# Nanobody recognition of an Anaeromyxobacter Lrp/AsnC regulator

The target is an Lrp/AsnC family transcriptional regulator from Anaeromyxobacter.

Target sequence: MARTPWNLDEIDLKILKFLQVNNRISNQELAGKIGLSPPACLARCRRLREQGVIKGDVSLVDPAALGYSVFVLMRIALERPREDLLAAFEKKVRDLPEVLQCWTVTGDVDFVLLVCAASIEDYQRFARTVVAAEHNIKSYASDVILSTTKSSFALPIP

Starting nanobody, numbered sequentially along the chain: EVQLVESGGGLVQPGGSLRLSCTTSTSLYGLDVMGWYRQAPGKQRELVASIDLDGSTMYADSMKGRFTISRDNARNTVFLEMNNLTTEDTAVYYCNAERKLRDGTYDVYWGQGTQVTVSS

The two are predicted to dock like this:
């Protein structure tokens, strides 16, 4: 891809590479690894955040510590996938804390949701909430995630 | 292809009781989940109760103890017994069915709704 909306240089790419795997690295240590003074490193990191290249900083929590033992991919097909009805569903989903991700997709379904729950019974209750809230559902399927081989938010850095 | 017809709604005094019926166009043995939902004016539709093919039930917390869902397989009918009704129970009540396909997909069906009004 020859199009980048941000004029990222080699140092910017190194910063992103380190921060994607360890966001708690000190500015002093990061500066040393990329070959900048600490003030220059700080200025670059601030610019990357101000420009929106770094979209945010969060902690990843072990779901088991909070009692979440069930993860489900819920696939939803609408009866009529009109633009206004898709937008209405998307708005409702944003307010559902059990929904960790929601994608509008091509193919046989319109949405795929990643849902967390404490139990299968709790997931079933959640699914009833979705069915209640969206009259336009034609069908849905629930793929219970049995194991996770890989979960990464790190993008490949060129 | 699956039609659901609700009946039994109407006007009732506070503290009263109603029994809603939902008759299906196909055998209840072919429908994995039957349920009742309701929608009051200006509010979101909400689950009232559901019953699985094996008889397992689920109730919304606010309906527990006052409402009972049941099924009569011989008559292809699902019932909602509603007791100790209050004005807050005024809503359109909808029958819902889900049919599990061989690939694990659930097809979802709705009835037309029946009005329940609780007022003195």

All structures and binding effects described here are computed, and none has been measured.

## Step 1: Thr105Val + Asp107Glu

Thr105Val + Asp107Glu, in the binder's CDR3, leaves computed binding essentially unchanged. Val105 rests against target Ala141, which threonine only brushed, while Glu107 stays as marginal to target Lys138 and Ser139 as aspartate was. Binder Gly104 gains a backbone hydrogen bond, but binder Val108 loses some packing. The starting design remains the incumbent.

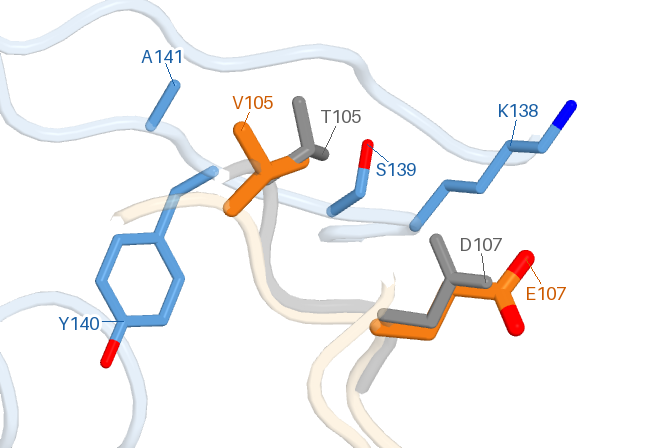
Thr105Val + Asp107Glu beside target Lys138 to Ala141, with old side chains gray, new ones orange and target residues blue. Here and below, any dashes link polar atoms that lie close in one sampled model; the description keeps to bonds found in a majority of the models.

## Step 2: Val33Ile + Val108Ile

With Val33Ile + Val108Ile, computed binding goes up. In CDR1, Ile33 packs against target Arg128, which valine scarcely reached. In CDR3, Ile108 keeps the backbone hydrogen bond to target Lys138 and adds Val131 to its nonpolar contacts with Ile137 and Tyr140. An extra carbon at each site plausibly improves the fit, though their shares cannot be separated. Both mutations are carried forward.

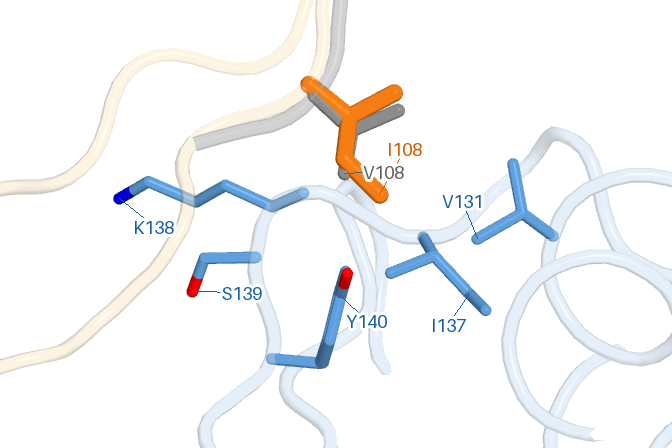
Val108Ile with target Val131 and Ile137 to Tyr140.

## Step 3: Ser56Lys + Asp107Asn

Ser56Lys + Asp107Asn outperforms the incumbent in silico. Ser56 in CDR2 had no stable contact, whereas lysine just reaches target Glu121. Asn107, like aspartate, only grazes target Lys138 and Ser139. Attraction between Lys56 and Glu121 may help, but such faint contacts do not settle the cause. The pair is kept.

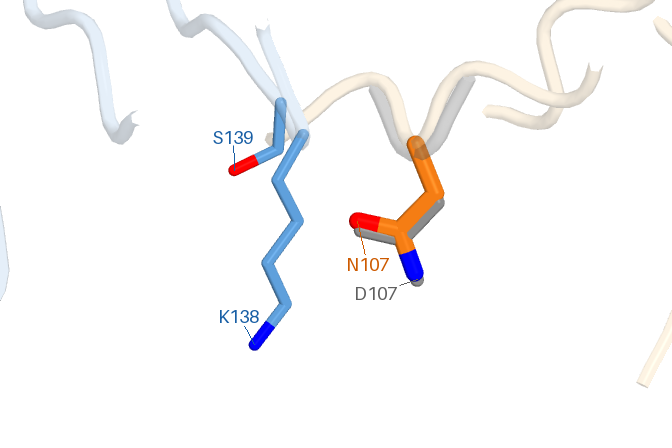
Asp107Asn beside target Lys138 and Ser139.

## Step 4: Tyr59Leu + Thr105Asp

Tyr59Leu + Thr105Asp is predicted to weaken binding greatly. CDR2 residue 59 retains its backbone hydrogen bond to target Arg125, and Asp105 gains a salt bridge with target Arg75 and packing against Ala141. These contacts do not explain the drop. Losing an aromatic ring or stripping water from a carboxylate could be costly. The incumbent stays.

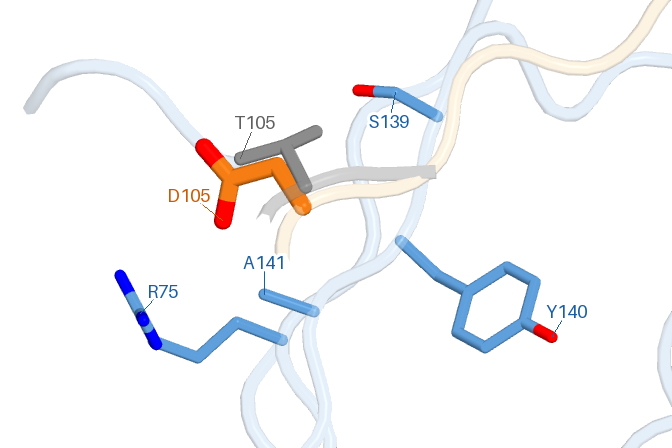
Thr105Asp with target Arg75 and Ser139 to Ala141.

## Step 5: Ile33Tyr + Met58Phe

Computed binding goes down sharply with Ile33Tyr + Met58Phe, and neither is kept. Tyr33 still lies against target Arg128. In CDR2, however, Met58 spanned target Gln124, Arg125 and Arg128, while phenylalanine holds only Arg125, and neighboring binder Tyr59 loses its backbone hydrogen bond. A rigid ring may follow this helical surface less well than flexible methionine.

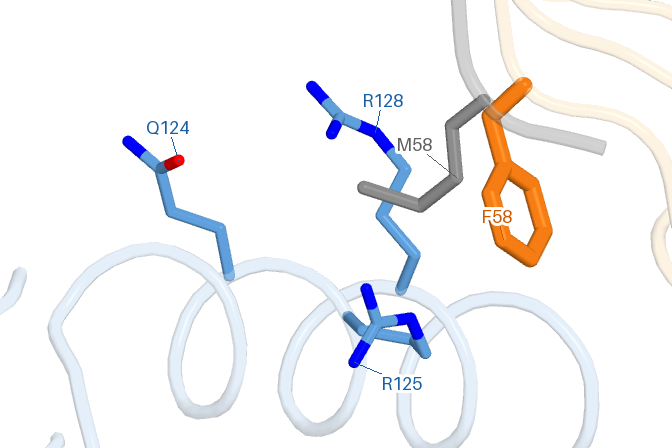
Met58Phe against target Gln124, Arg125 and Arg128.

## Step 6: Tyr59Leu + Ile108Val

Tyr59Leu + Ile108Val underperforms in silico and is set aside. The backbone hydrogen bonds to target Arg125 and Lys138 both survive. Ile108, which in the incumbent lies against target Ala132 and Tyr140, gives way to a valine that packs against Tyr140 alone. The shorter side chain may underfill the site, although Leu59, also present in step 4, could be responsible.

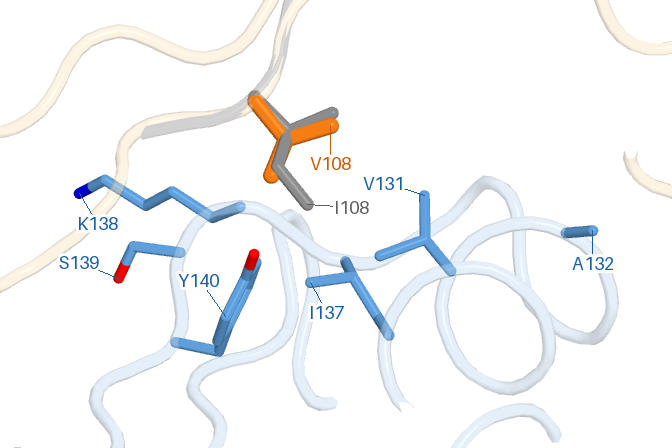
Ile108Val with target Val131, Ala132 and Ile137 to Tyr140.

## Step 7: Met34Leu + Asn107Leu

Met34Leu + Asn107Leu makes no appreciable difference to computed binding. CDR1 residue 34 has no persistent target contact in either form, and Leu107 skims target Lys138 and Ser139 just as asparagine did. Both positions appear peripheral to recognition, and the incumbent stands.

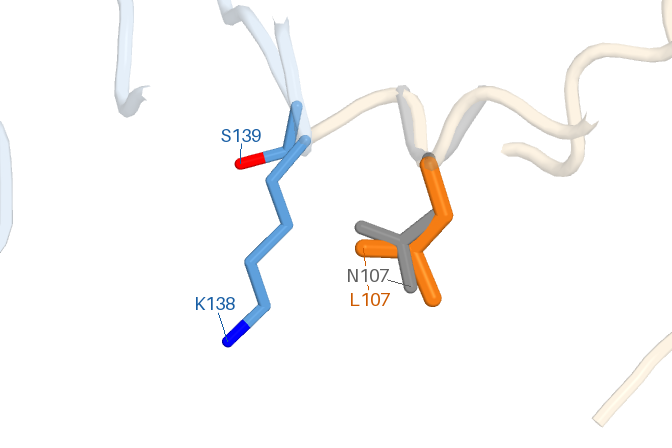
Asn107Leu beside target Lys138 and Ser139.

## Step 8: Ser50Asn + Lys56Arg

The CDR2 pair Ser50Asn + Lys56Arg is predicted to weaken binding. Asn50 preserves serine's hydrogen bond to target Arg128, while Arg56 loses lysine's light contact with target Glu121. Charge and hydrogen bonding are conserved, so side-chain size or geometry may matter at either site. Ser50 and Lys56 remain.

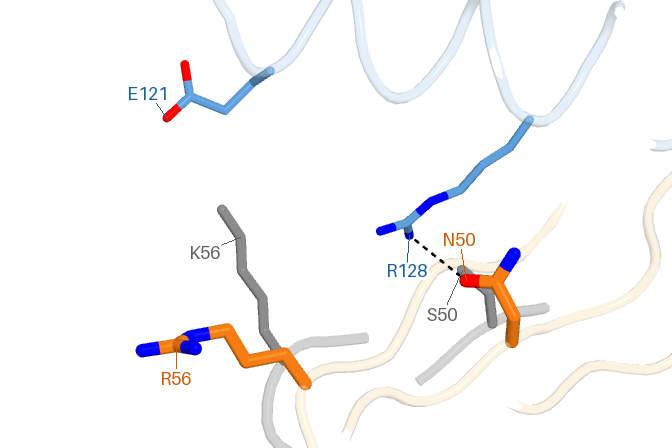
Ser50Asn + Lys56Arg with target Glu121 and Arg128.

## Step 9: Tyr59Trp + Glu98Gln

Tyr59Trp + Glu98Gln is predicted to strengthen binding and becomes the incumbent. Trp59 keeps the backbone hydrogen bond to target Arg125. In CDR3, Gln98 packs against and hydrogen-bonds to target Tyr140, as glutamate did, so the contacts leave the gain unexplained. Glu98 had already lost its original salt bridge to target Arg128, and a neutral amide may be cheaper to bury. Tryptophan might instead help by supporting CDR2.

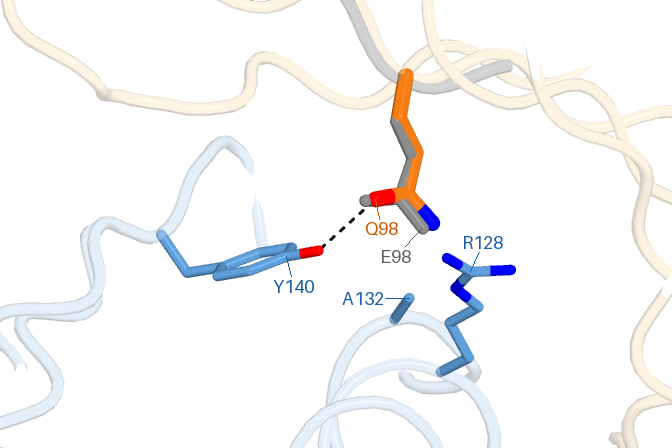
Glu98Gln with target Arg128, Ala132 and Tyr140.

## Step 10: Asn96Ile + Asn107His

With Asn96Ile + Asn107His, computed binding goes down. Residue 96, at the base of CDR3, trades a glancing contact with target Ala132 for one with Val131, and His107 settles against target Ser139. Binder Trp110 in the framework shifts from target Ala133 to His135, which may signal a less favorable seating. The incumbent is retained.

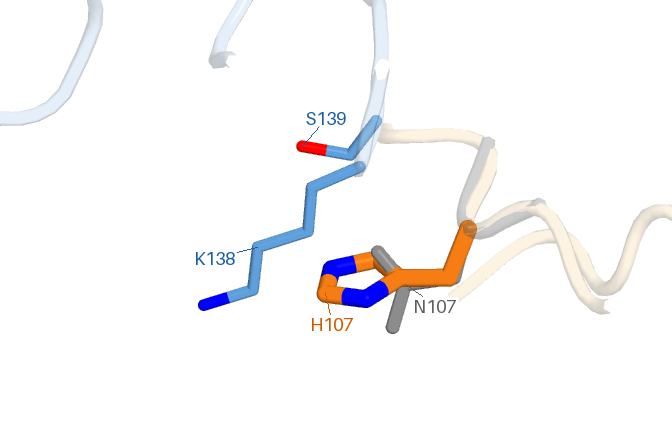
Asn107His beside target Lys138 and Ser139.

## Step 11: Ser50Val + Met58Gly

Ser50Val + Met58Gly underperforms by a wide margin in silico and is dropped. Val50 touches target Arg128 but has no hydroxyl to hydrogen-bond with it. Gly58 gives up all of methionine's packing on target Gln124, Arg125 and Arg128. Binder Trp59 also loses its backbone hydrogen bond, and binder Trp110 its contact with target Ala133. Together the mutations appear to release CDR2's hold on the helix.

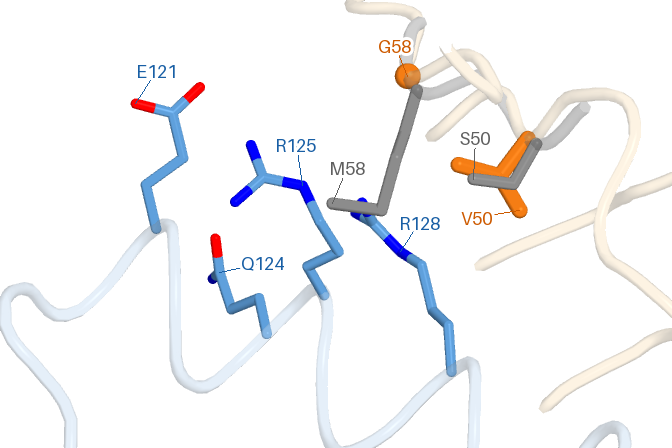
Ser50Val + Met58Gly with target Glu121, Gln124, Arg125 and Arg128.

## Step 12: Met58Phe + Ile108Glu

Computed binding goes down steeply with Met58Phe + Ile108Glu, so the incumbent stays. The variant cannot be placed reliably on the target, and its contacts are unknown. Phe58 already accompanied a large loss in step 5, and Glu108 would put a charge where isoleucine meets target Ala132 and Tyr140. Either could be disruptive.

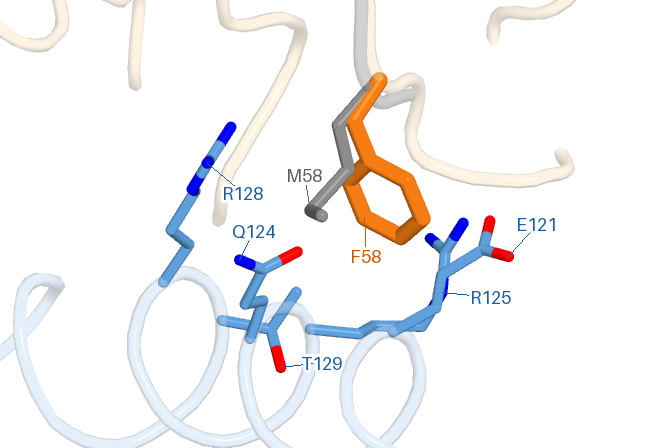
Met58Phe, laid onto the earlier design's pose, with target Glu121, Gln124, Arg125, Arg128 and Thr129.

## Step 13: Gln98Leu + Thr105Trp

Gln98Leu + Thr105Trp performs on a par with the incumbent in silico and does not replace it. Leu98 gives up the hydrogen bond to target Tyr140 but packs against that residue and Ala132. Trp105 spreads across target Arg75, Val109 and Ser139 to Ala141, far beyond threonine's light touch. The added packing may merely offset the lost bond.

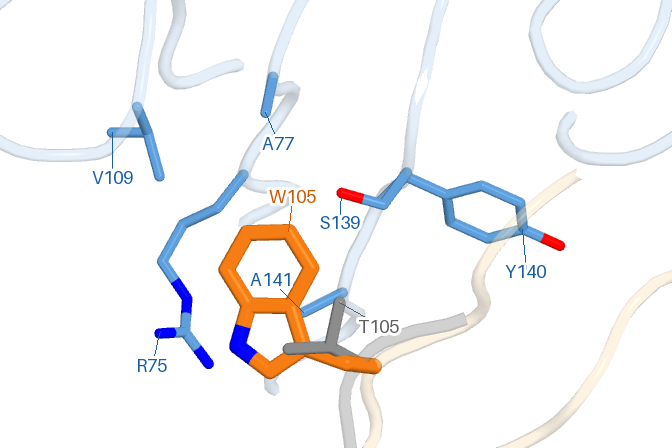
Thr105Trp with target Arg75, Ala77, Val109 and Ser139 to Ala141.

## Step 14: Ile33Tyr + Tyr106Ser

Ile33Tyr + Tyr106Ser is predicted to weaken binding and is not adopted. Tyr33 maintains contact with target Arg128, and Ser106 in CDR3 keeps both backbone pairing and contact with target Tyr140. However, binder Gln98 no longer packs against Tyr140, and binder Trp110 leaves target Ala133. The ring at 106 may organize its neighbors, though Tyr33 could also contribute to the loss.

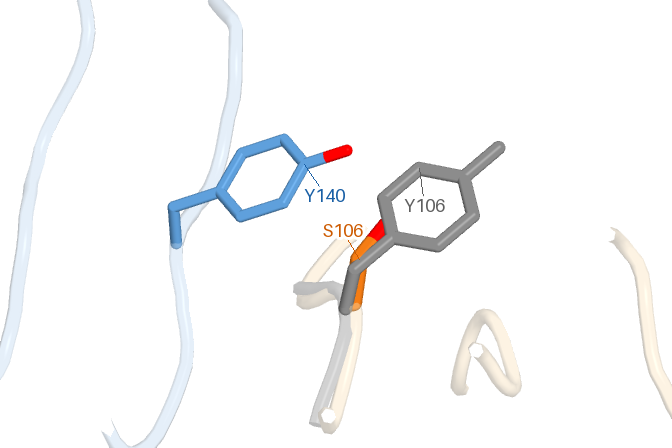
Tyr106Ser against target Tyr140.

## Step 15: Tyr106Val + Ile108Gln

Tyr106Val + Ile108Gln underperforms the incumbent in silico. Both positions keep their backbone pairing, and Gln108 adds hydrogen bonds to the backbone of target Ala132, Glu134 and Ile137. Yet residues 98 and 108 of the binder both stop packing against target Tyr140. The new polar bonds apparently cannot repay that loss, and the incumbent holds.

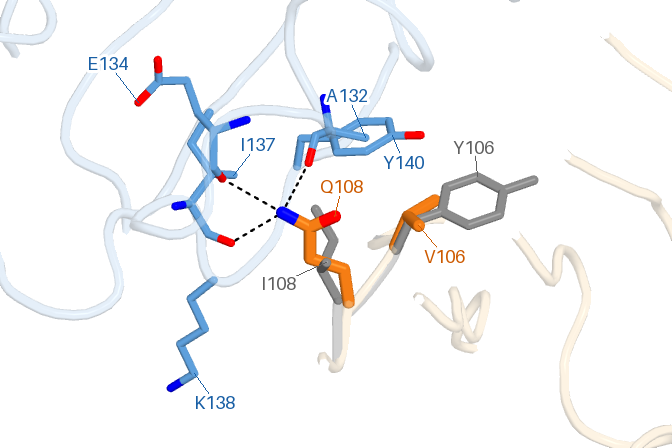
Tyr106Val + Ile108Gln with target Ala132, Glu134, Ile137, Lys138 and Tyr140.

## Step 16: Gly104Val + Ile108Leu

For Gly104Val + Ile108Leu, computed binding goes down. Where glycine in CDR3 only skimmed the target, Val104 packs against Ala141 and Ser142 and pairs with the Ser142 backbone. Leu108 keeps isoleucine's contacts and adds target Ser139. The contacts do not account for the decline, which might reflect loop strain without glycine or a poorer fit of leucine. Neither mutation is kept.

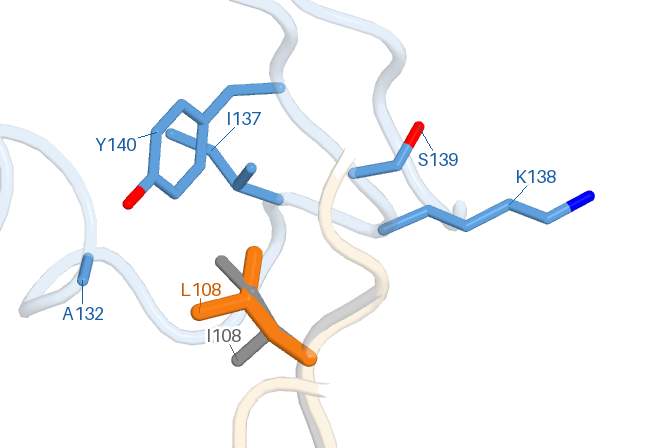
Ile108Leu with target Ala132 and Ile137 to Tyr140.

## What the target wants from a binder

The best design is the incumbent from step 9, carrying Val33Ile + Ser56Lys + Tyr59Trp + Glu98Gln + Asp107Asn + Val108Ile. It far outperforms the starting nanobody in silico, and its interface is modelled with confidence.

Final sequence: EVQLVESGGGLVQPGGSLRLSCTTSTSLYGLDIMGWYRQAPGKQRELVASIDLDGKTMWADSMKGRFTISRDNARNTVFLEMNNLTTEDTAVYYCNAQRKLRDGTYNIYWGQGTQVTVSS

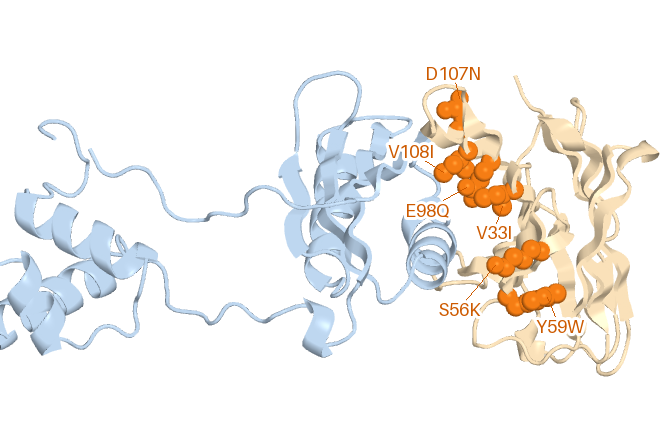
The final complex, with the target pale blue, the binder pale orange and side chains that differ from the start as orange spheres.

Along the target helix from Gln124 to Ala132, the predictions favor flexible methionine at binder position 58, isoleucine at 33, and a small hydrogen-bonding serine at 50 facing target Arg128. They also favor a large aromatic residue at 59, whose backbone bonds to target Arg125, and lysine at 56. Binder framework residues Tyr37, Arg45, Leu47 and Trp110, never varied here, extend the interface toward target His135.

At the target strand containing Lys138 and Tyr140, the predictions favor backbone pairing through binder Tyr106 and Ile108, with a neutral residue at 98 against Tyr140. Isoleucine at 108 is preferred to smaller, polar or differently branched replacements. Binder positions 105 and 107 are more permissive, although added contacts there bring no predicted gain.

The predictions argue most strongly against variants that replace Met58 or combine Leu59 with Asp105, and also against those with tyrosine at 33 or without the ring at 106. Because the mutations came in pairs, each single-position preference remains an inference.